The target was a PepSY domain-containing protein from Bacteroidota: MISVNEAANIAAEYMKGFFPNTDFIQLEEVEITDDKLYWFITLSYNEESAIRNVFQLNTPTVLRKYKQFKIDSESGEVLAMKIRDIK

The starting binder was a nanobody (VHH): QVQLQESGGGLVQPGGSLRLSCAASGFTLSVKDTYWVRQAPEKGLEWVSVISGITGTTYYADSVKGRFTVSRDNAKNTLYLQMNSLKPEDAAQYYCAKQQLLDTSIESLVRGQGTQVTVSS

Modelled complex:
């Protein structure tokens, strides 16, 4: 079974393959299914330009976007990538 | 349980250098963005620097760019801030921090107790 950190990096590389301008990617939530067959990995991310603006303007909030990934726990194959609403 | 413990602060003359350390536990630096923020007396928190956990990309406030360098040692799960050419306006309590899931404001950062940097002659 791949580790949670391995799953997070697999998800990040998969996302960057489709959205190469994303950065500041971080792991937010982790779940493994009861049968241990799948990881559900939630990543947040931003574009570098948004982070630059926060630091240059010293704005109080760094807004982030979220995606959830379903990953085969043995092979590391990404089976789904979906927008995740964290409200 | 998430814990962040800053160290390395002290008294230094203008133009001097300090290296801050932040020992992190309860989460892994290599998958979380981590920040340095600071607070001068009777002022609000100010963003200083960030390093991306997964990508390693860094960014700095304009006031410290070229003088401060954020880095990390993932094997030790430790974040660093090298501060060179220190100025009186850099005097503050310095915190290493990470964001919460829902509230990503500077005020809601998960941070340690901080380490004091004092710059005076």
């Amino acid at each position: 079974m791949i580790s949670v950190n391995e799953a997070a990096n697999i998800a990040a590389e998969y996302m960057k393959g489709f959205f190469p301008n994303t950065d500041f990617i971080q792991l937010e939530e982790v779940e493994i299914t009861d049968d241990k067959l799948y990881w559900f990995i939630t990543l947040s991310y931003n574009e570098e330009s948004a982070i630059r603006n926060v630091f240059q303007l010293n704005t109080p909030t760094v807004l982030r976007k979220y995606k959830q990934f379903k990953i085969d726990s043995e092979s590391g194959e990404v089976l789904a990538m979906k927008i995740r609403d964290i409200k | 349980q998430v814990q962040l413990q800053e160290s390395g602060g002290g008294l230094v003359q203008p133009g001097g250098s300090l290296r801050l350390s932040c020992a992190a536990s309860g989460f892994t630096l290599s998958v979380k963005d981590t920040y340095w923020v600071r607070q001068a007396p009777e002022k609000g928190l100010e963003w200083v620097s960030v390093i991306s956990g997964i990508t390693g990309t860094t960014y700095y406030a304009d006031s410290v760019k070229g003088r401060f360098t954020v880095s990390r040692d993932n094997a030790k799960n430790t974040l660093y801030l090298q501060m060179n050419s220190l100025k009186p306006e850099d005097a503050a309590q310095y915190y290493c921090a990470k964001q919460q899931l829902l509230d990503t404001s500077i005020e809601s950062l998960v941070r340690g107790q901080g380490t004091q940097v004092t710059v005076s002659s």

The site centred on the target's stretch from D23 to E28, met by the binder's CDR1 and CDR2. Beside it, target F24 and F55 offered a hydrophobic surface, while CDR3 lay along the target's loop from P60 toward Y66. All structures and binding effects described here were computed rather than measured. Residues are numbered sequentially along each chain, not by an antibody scheme, and every swap is in the binder.

## Trial 1: Positions 32 and 57

With K32->F and T57->K, predicted affinity fell sharply. Binder K32 had formed a salt bridge with target E28 and a hydrogen bond to the target's L27 backbone, while binder T57 had hydrogen-bonded to target D23. The variant could not be placed reliably. Phenylalanine cannot supply lysine's polar bonds, and lysine may have been too long to replace threonine, so either swap could have been responsible.

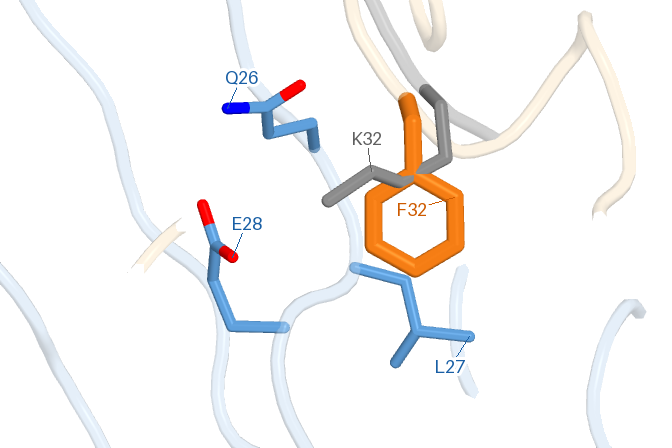
K32->F laid onto the earlier pose, with the old side chain gray, the new one orange and target Q26, L27 and E28 blue. Here and below, any dashes link polar atoms that lie close in one sampled model; only those that persist from model to model count as bonds in the text.

## Trial 2: Positions 33 and 55

D33->L with T55->Y was predicted to be very harmful. Binder D33 had rested against target F24 and Q26 and paired with target R64, and binder T55 had hydrogen-bonded to target D23. No dependable complex emerged. Removing the charge from a partly polar spot, or putting a large ring beside target D23, may have spoiled the fit.

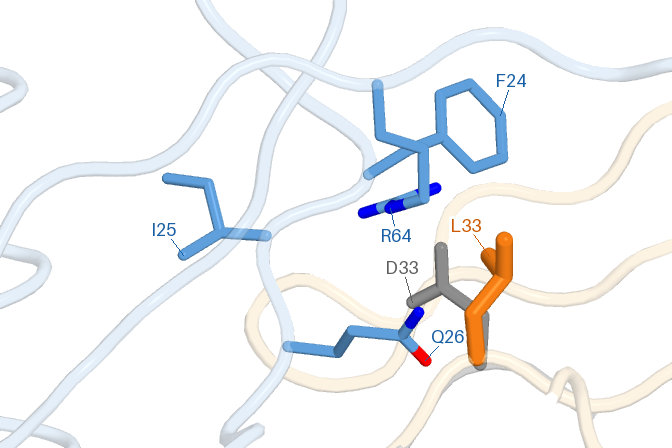
D33->L laid onto the earlier pose, near target F24, Q26 and R64.

## Trial 3: Positions 101 and 102

Predicted binding was weaker after L101->F and L102->V. In CDR3, L101 had touched target E28, Y66 and I86, with a backbone hydrogen bond to Y66, but F101 kept no consistent contact. Binder V102 reached target Y66 instead, which apparently did not compensate. Framework W47 also lost its hold on target T59 and V62.

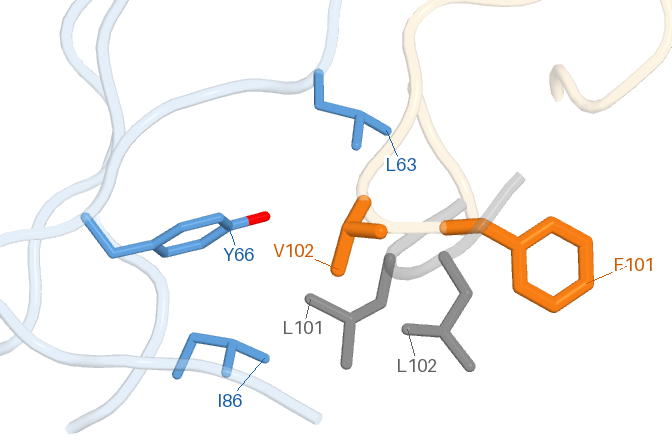
L101->F and L102->V near target L63, Y66 and I86, with the old binder laid onto the new pose.

## Trial 4: Positions 30 and 104

S30->Y and T104->S lowered predicted affinity. Binder Y30 settled against target N5, which serine had only grazed, and binder S104 added backbone pairing with target V62. Those local gains do not explain the result. Losses elsewhere may have mattered, including binder I54's contact with target A12 and binder L101's with target E28.

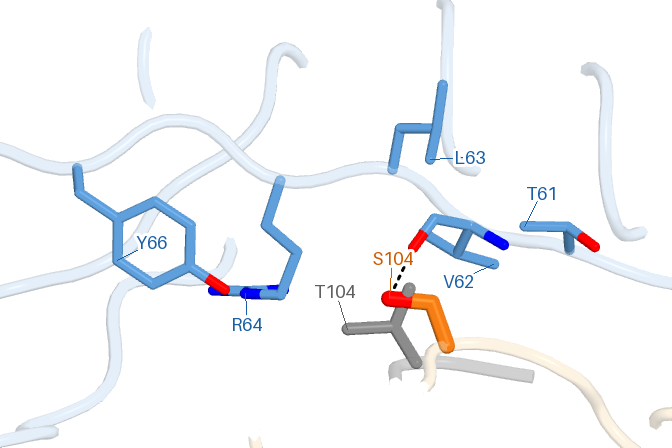
T104->S beside target T61, V62, L63 and R64.

## Trial 5: Positions 33 and 104

After D33->R and T104->V, predicted binding was much weaker, and the binder's placement was uncertain. Arginine put a positive charge where aspartate had paired with target R64, which suggests repulsion or crowding. Valine also lacked the hydroxyl with which binder T104 had bonded to the target's V62 backbone. The effects could not be separated.

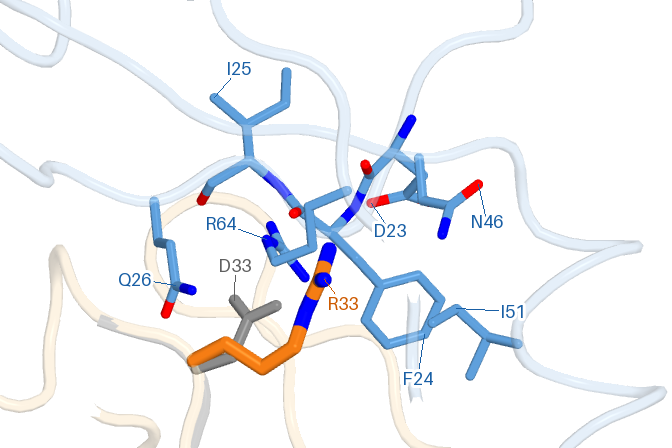
D33->R laid onto the earlier pose, among target F24, Q26, I51 and R64.

## Trial 6: Positions 104 and 106

T104->F with I106->F was predicted to be harmless but no improvement, and was not kept. The CDR3 rings gave up hydrogen bonds to target V62 and P60 for packing: F104 against target L63 and R64, and F106 along target N58 to P60. Broader surface contact plausibly offset the lost polar bonds.

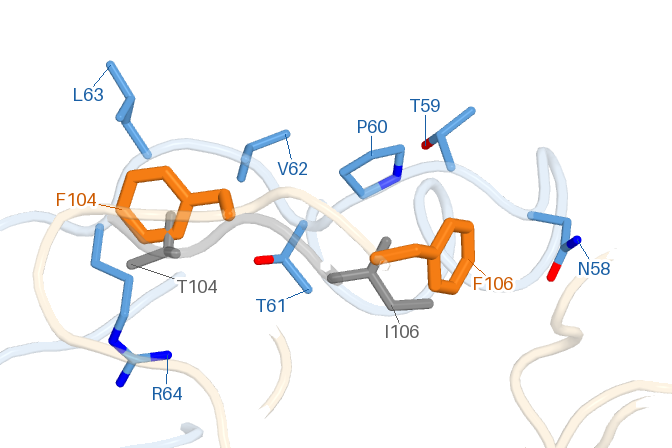
T104->F and I106->F along the target's loop from N58 to R64.

## Trial 7: Positions 101 and 104

Predicted affinity dropped steeply with L101->W and T104->N. The model settled on no trustworthy arrangement, leaving the new contacts unknown. Tryptophan may have been too bulky for leucine's place beside target E28, Y66 and I86, and asparagine may not have reproduced threonine's bond to the target's V62 backbone.

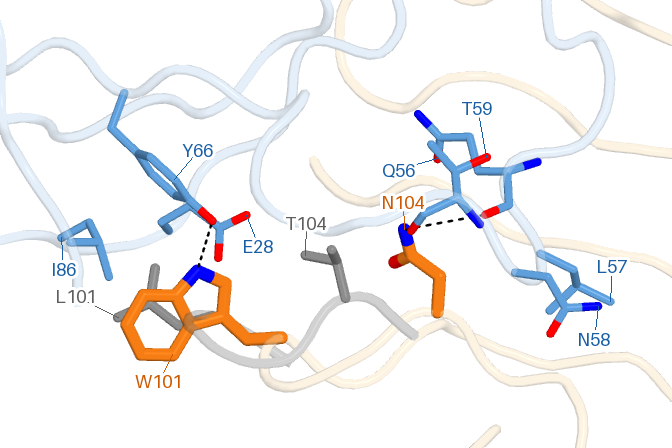
L101->W and T104->N, with target E28, Q56 to T59, Y66 and I86.

## Trial 8: Positions 35 and 52

Together, Y35->V and S52->I were predicted to be severely harmful. Binder Y35 had leaned on target F55, and binder S52 had sat against target F24. With no reliable structure for the variant, one reading is that valine left a gap at one phenylalanine while isoleucine crowded the other.

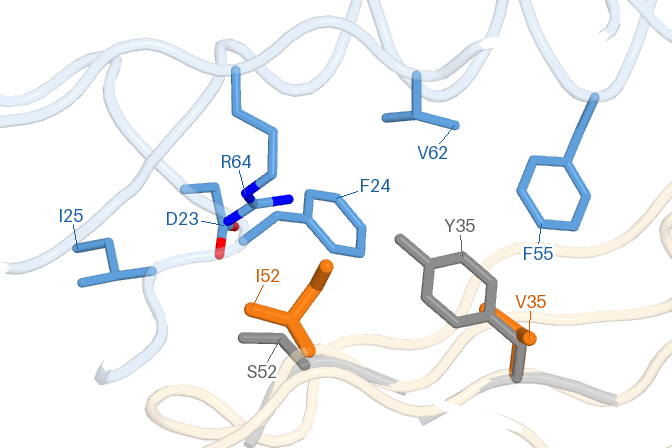
Y35->V and S52->I laid onto the earlier pose, near target F24 and F55.

## Trial 9: Positions 54 and 99

I54->M and Q99->L made predicted binding far weaker and left the binding mode unresolved. Binder I54 had fitted against target A12, I25 and Q26, whereas binder Q99 had only skimmed target Q26, V62 and R64. Flexible methionine may have filled its niche less well, or leucine may have suited its largely polar surroundings poorly.

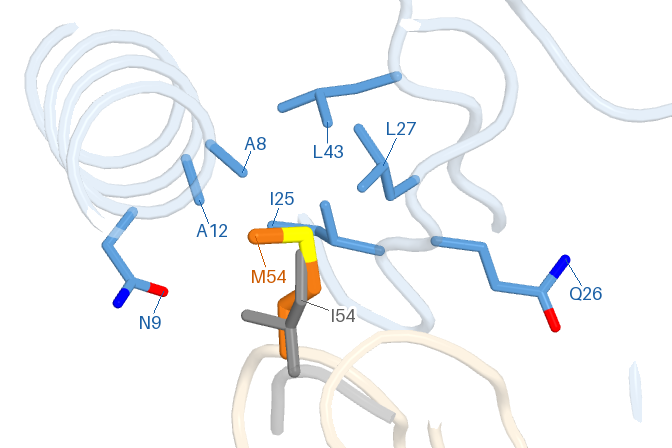
I54->M among target A8, A12, I25 and Q26.

## Trial 10: Positions 59 and 102

Y59->F with L102->I was predicted to be harmful. Yet both side chains gained contacts: binder F59 added target F24, E48 and I51 to R52 and F55, and binder I102 lay against target Y66 and I86. The cost may have come at the target's loop, where N58 and P60 lost backbone hydrogen bonds with binder W47 and I106.

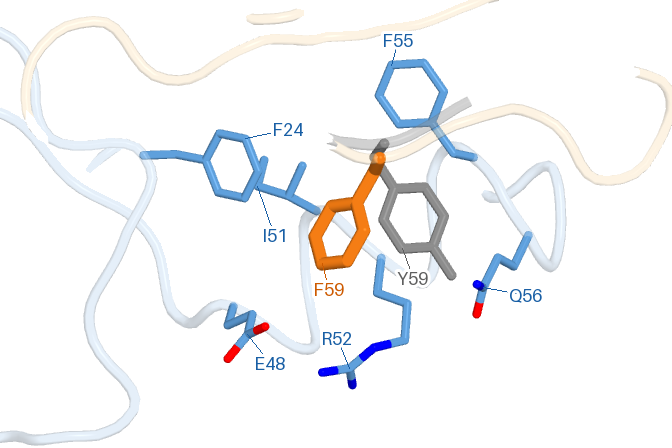
Y59->F beside target F24, E48, I51, R52 and F55.

## Trial 11: Positions 32 and 99

Predicted affinity fell with K32->Y and Q99->N. Binder Y32 touched target L27 but lost lysine's hydrogen bond to that backbone and its salt bridge to target E28. Binder N99 gained a hydrogen bond to target Q26, seemingly too little in exchange. Binder Y35 also slipped away from target F55.

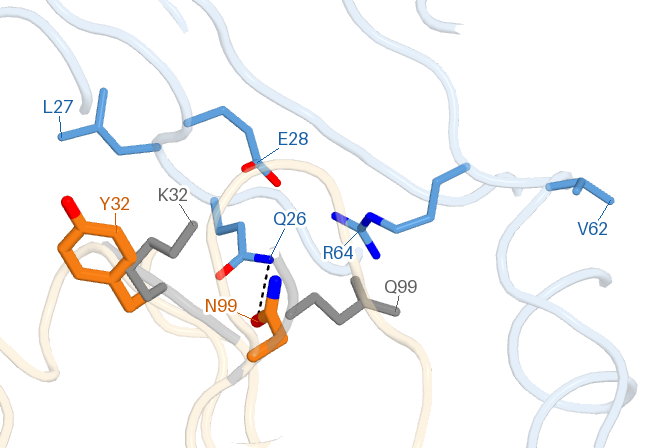
K32->Y and Q99->N near target Q26, L27, E28 and R64.

## Trial 12: Positions 28 and 31

Predicted affinity rose with T28->Y and V31->L, and this variant replaced the starting binder as the best design so far. In CDR1, L31 kept valine's backbone pairing with target L27 and also reached target N5, while Y28 found no lasting partner. Binder I54 gained backbone pairing with target I25. Leucine's longer reach is a plausible explanation, though neither swap was tested alone.

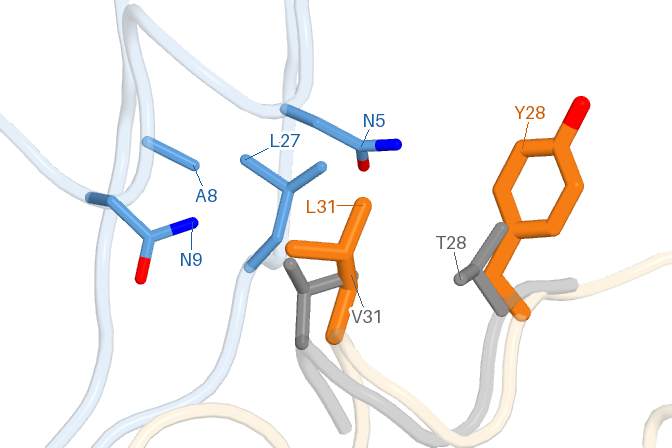
T28->Y and V31->L near target N5, A8, N9 and L27.

## Trial 13: Positions 28 and 54

The reversal Y28->T, combined with I54->F, gave weaker predicted binding than the best design so far. Binder T28 only brushed target N5. Binder F54 spread onto the target's helix at A8 and N9 but lost the backbone pairing with target I25. The ring may have displaced CDR2, although a cost from the reversal could not be excluded.

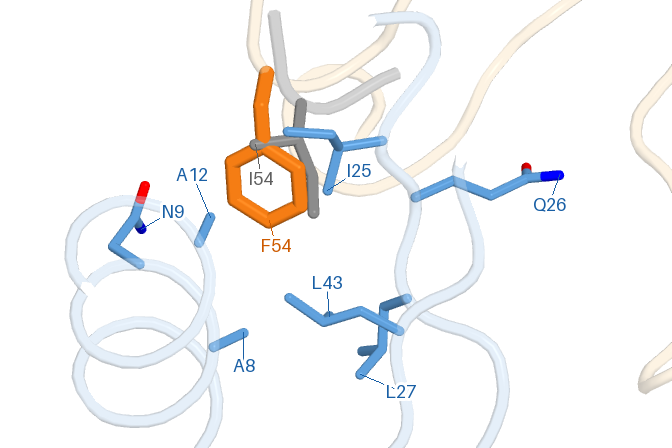
I54->F among target A8, N9, A12, I25 and Q26.

## Trial 14: Positions 55 and 105

T55->K and S105->M were predicted to be harmful. Binder K55 reached target K16 and the backbone of target T22, but gave up threonine's hydrogen bond to target D23. Lying near another lysine may also have been unfavorable. Binder position 105 stayed at the fringe of the interface, and framework W47 lost packing against target V54 and N58.

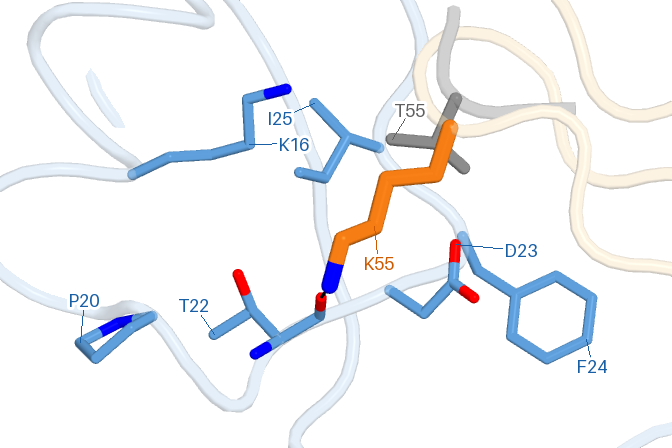
T55->K near target K16, T22, D23 and I25.

## Trial 15: Positions 59 and 104

With Y59->A and T104->Q, predicted binding was weaker. In the best design so far, Y59 had covered target I51, R52 and F55, whereas alanine made only faint contact with target F24. Binder Q104 stayed against target R64 but lost the hydrogen bonds to target V62. Alanine was probably too small for the hydrophobic patch, and glutamine perhaps too long to bond with the nearby backbone.

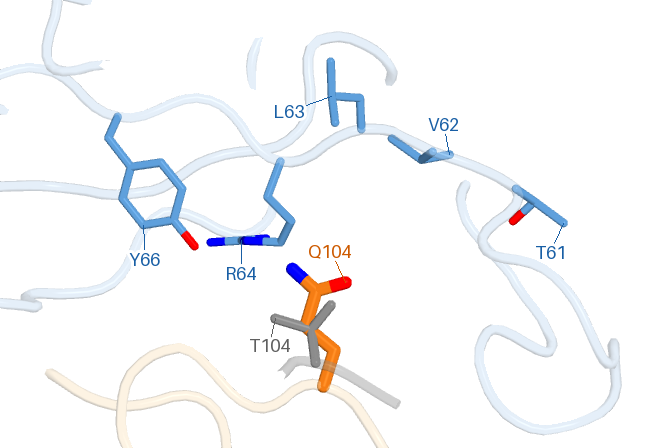
T104->Q beside target V62, L63 and R64.

## Trial 16: Positions 52 and 105

S52->L and S105->F caused a large fall in predicted affinity, with no credible placement of the binder. Binder S52 had been tucked against target F24, while binder S105 had scarcely met target P60 and T61. As in trial 8, a larger side chain at 52 may have lacked room, though each time another swap came with it.

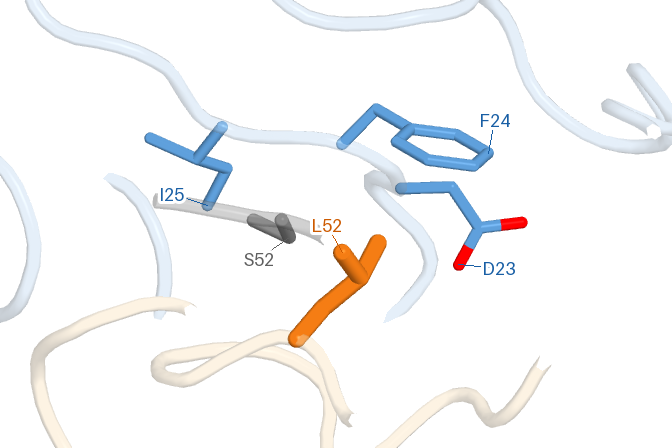
S52->L beside target D23, F24 and I25.

## Trial 17: Positions 59 and 104

With Y59->V and T104->S, predicted binding was much stronger, and both swaps were kept. Binder V59 retained target I51, R52 and F55 and added F24, suggesting that a compact, branched side chain suited this patch. Binder S104 kept the hydrogen bonds to target V62 and gained one to target R64, although binder D33 lost its salt bridge there. T104->S had also been part of the predicted loss in trial 4, so its value may depend on context, and neither swap can take sole credit.

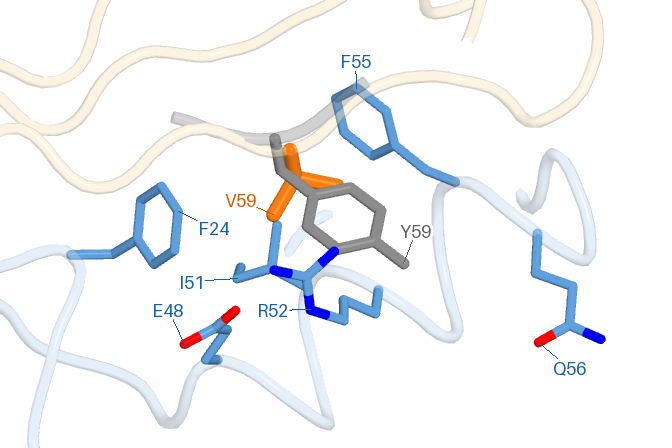
Y59->V beside target F24, I51, R52 and F55.

## The resulting design and the target's preferences

The best design overall carried T28->Y, V31->L, Y59->V and T104->S, and was predicted to bind far more strongly than the start: QVQLQESGGGLVQPGGSLRLSCAASGFYLSLKDTYWVRQAPEKGLEWVSVISGITGTTVYADSVKGRFTVSRDNAKNTLYLQMNSLKPEDAAQYYCAKQQLLDSSIESLVRGQGTQVTVSS

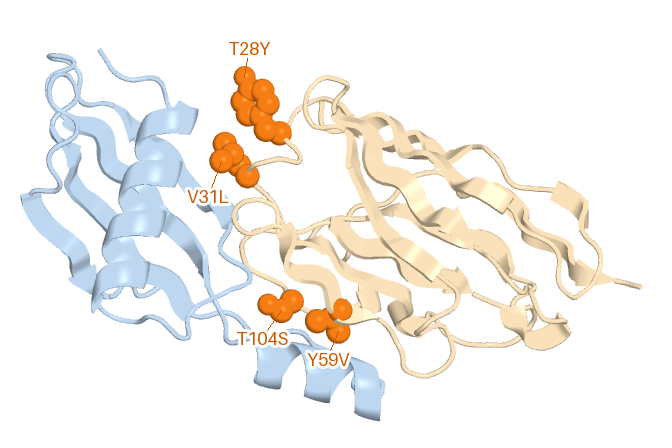
The whole final complex, with the target pale blue, the binder pale orange and the side chains that differ from the start as orange spheres.

In this confidently modelled interface, the predictions favored polar bonds along the target's strand and loops, around a hydrophobic centre. In CDR1, they favored leucine at 31, paired with target L27, and lysine at 32 for target E28. Binder D33 remained against target F24 and Q26, though its salt bridge appeared dispensable. In CDR2, they favored a small residue at 52, isoleucine at 54, and threonines at 55 and 57 to bond with target D23. Binder Y35, W47, V50 and the compact V59 covered the patch around target F24 and F55.

In CDR3, the predictions favored a polar Q99 for target Q26 and R64, leucine at 101, and backbone pairing from S104 and I106 to target V62 and P60. Phenylalanines at 104 and 106 together were tolerated without gain.

The predictions argued against aromatic rings at binder positions 32, 54 and 101, larger residues at 33, 52 and 55, and alanine or phenylalanine at 59. Extra local contact often came with losses elsewhere, so it was a poor guide by itself. Because every trial paired its swaps, these preferences for single positions remain inferences.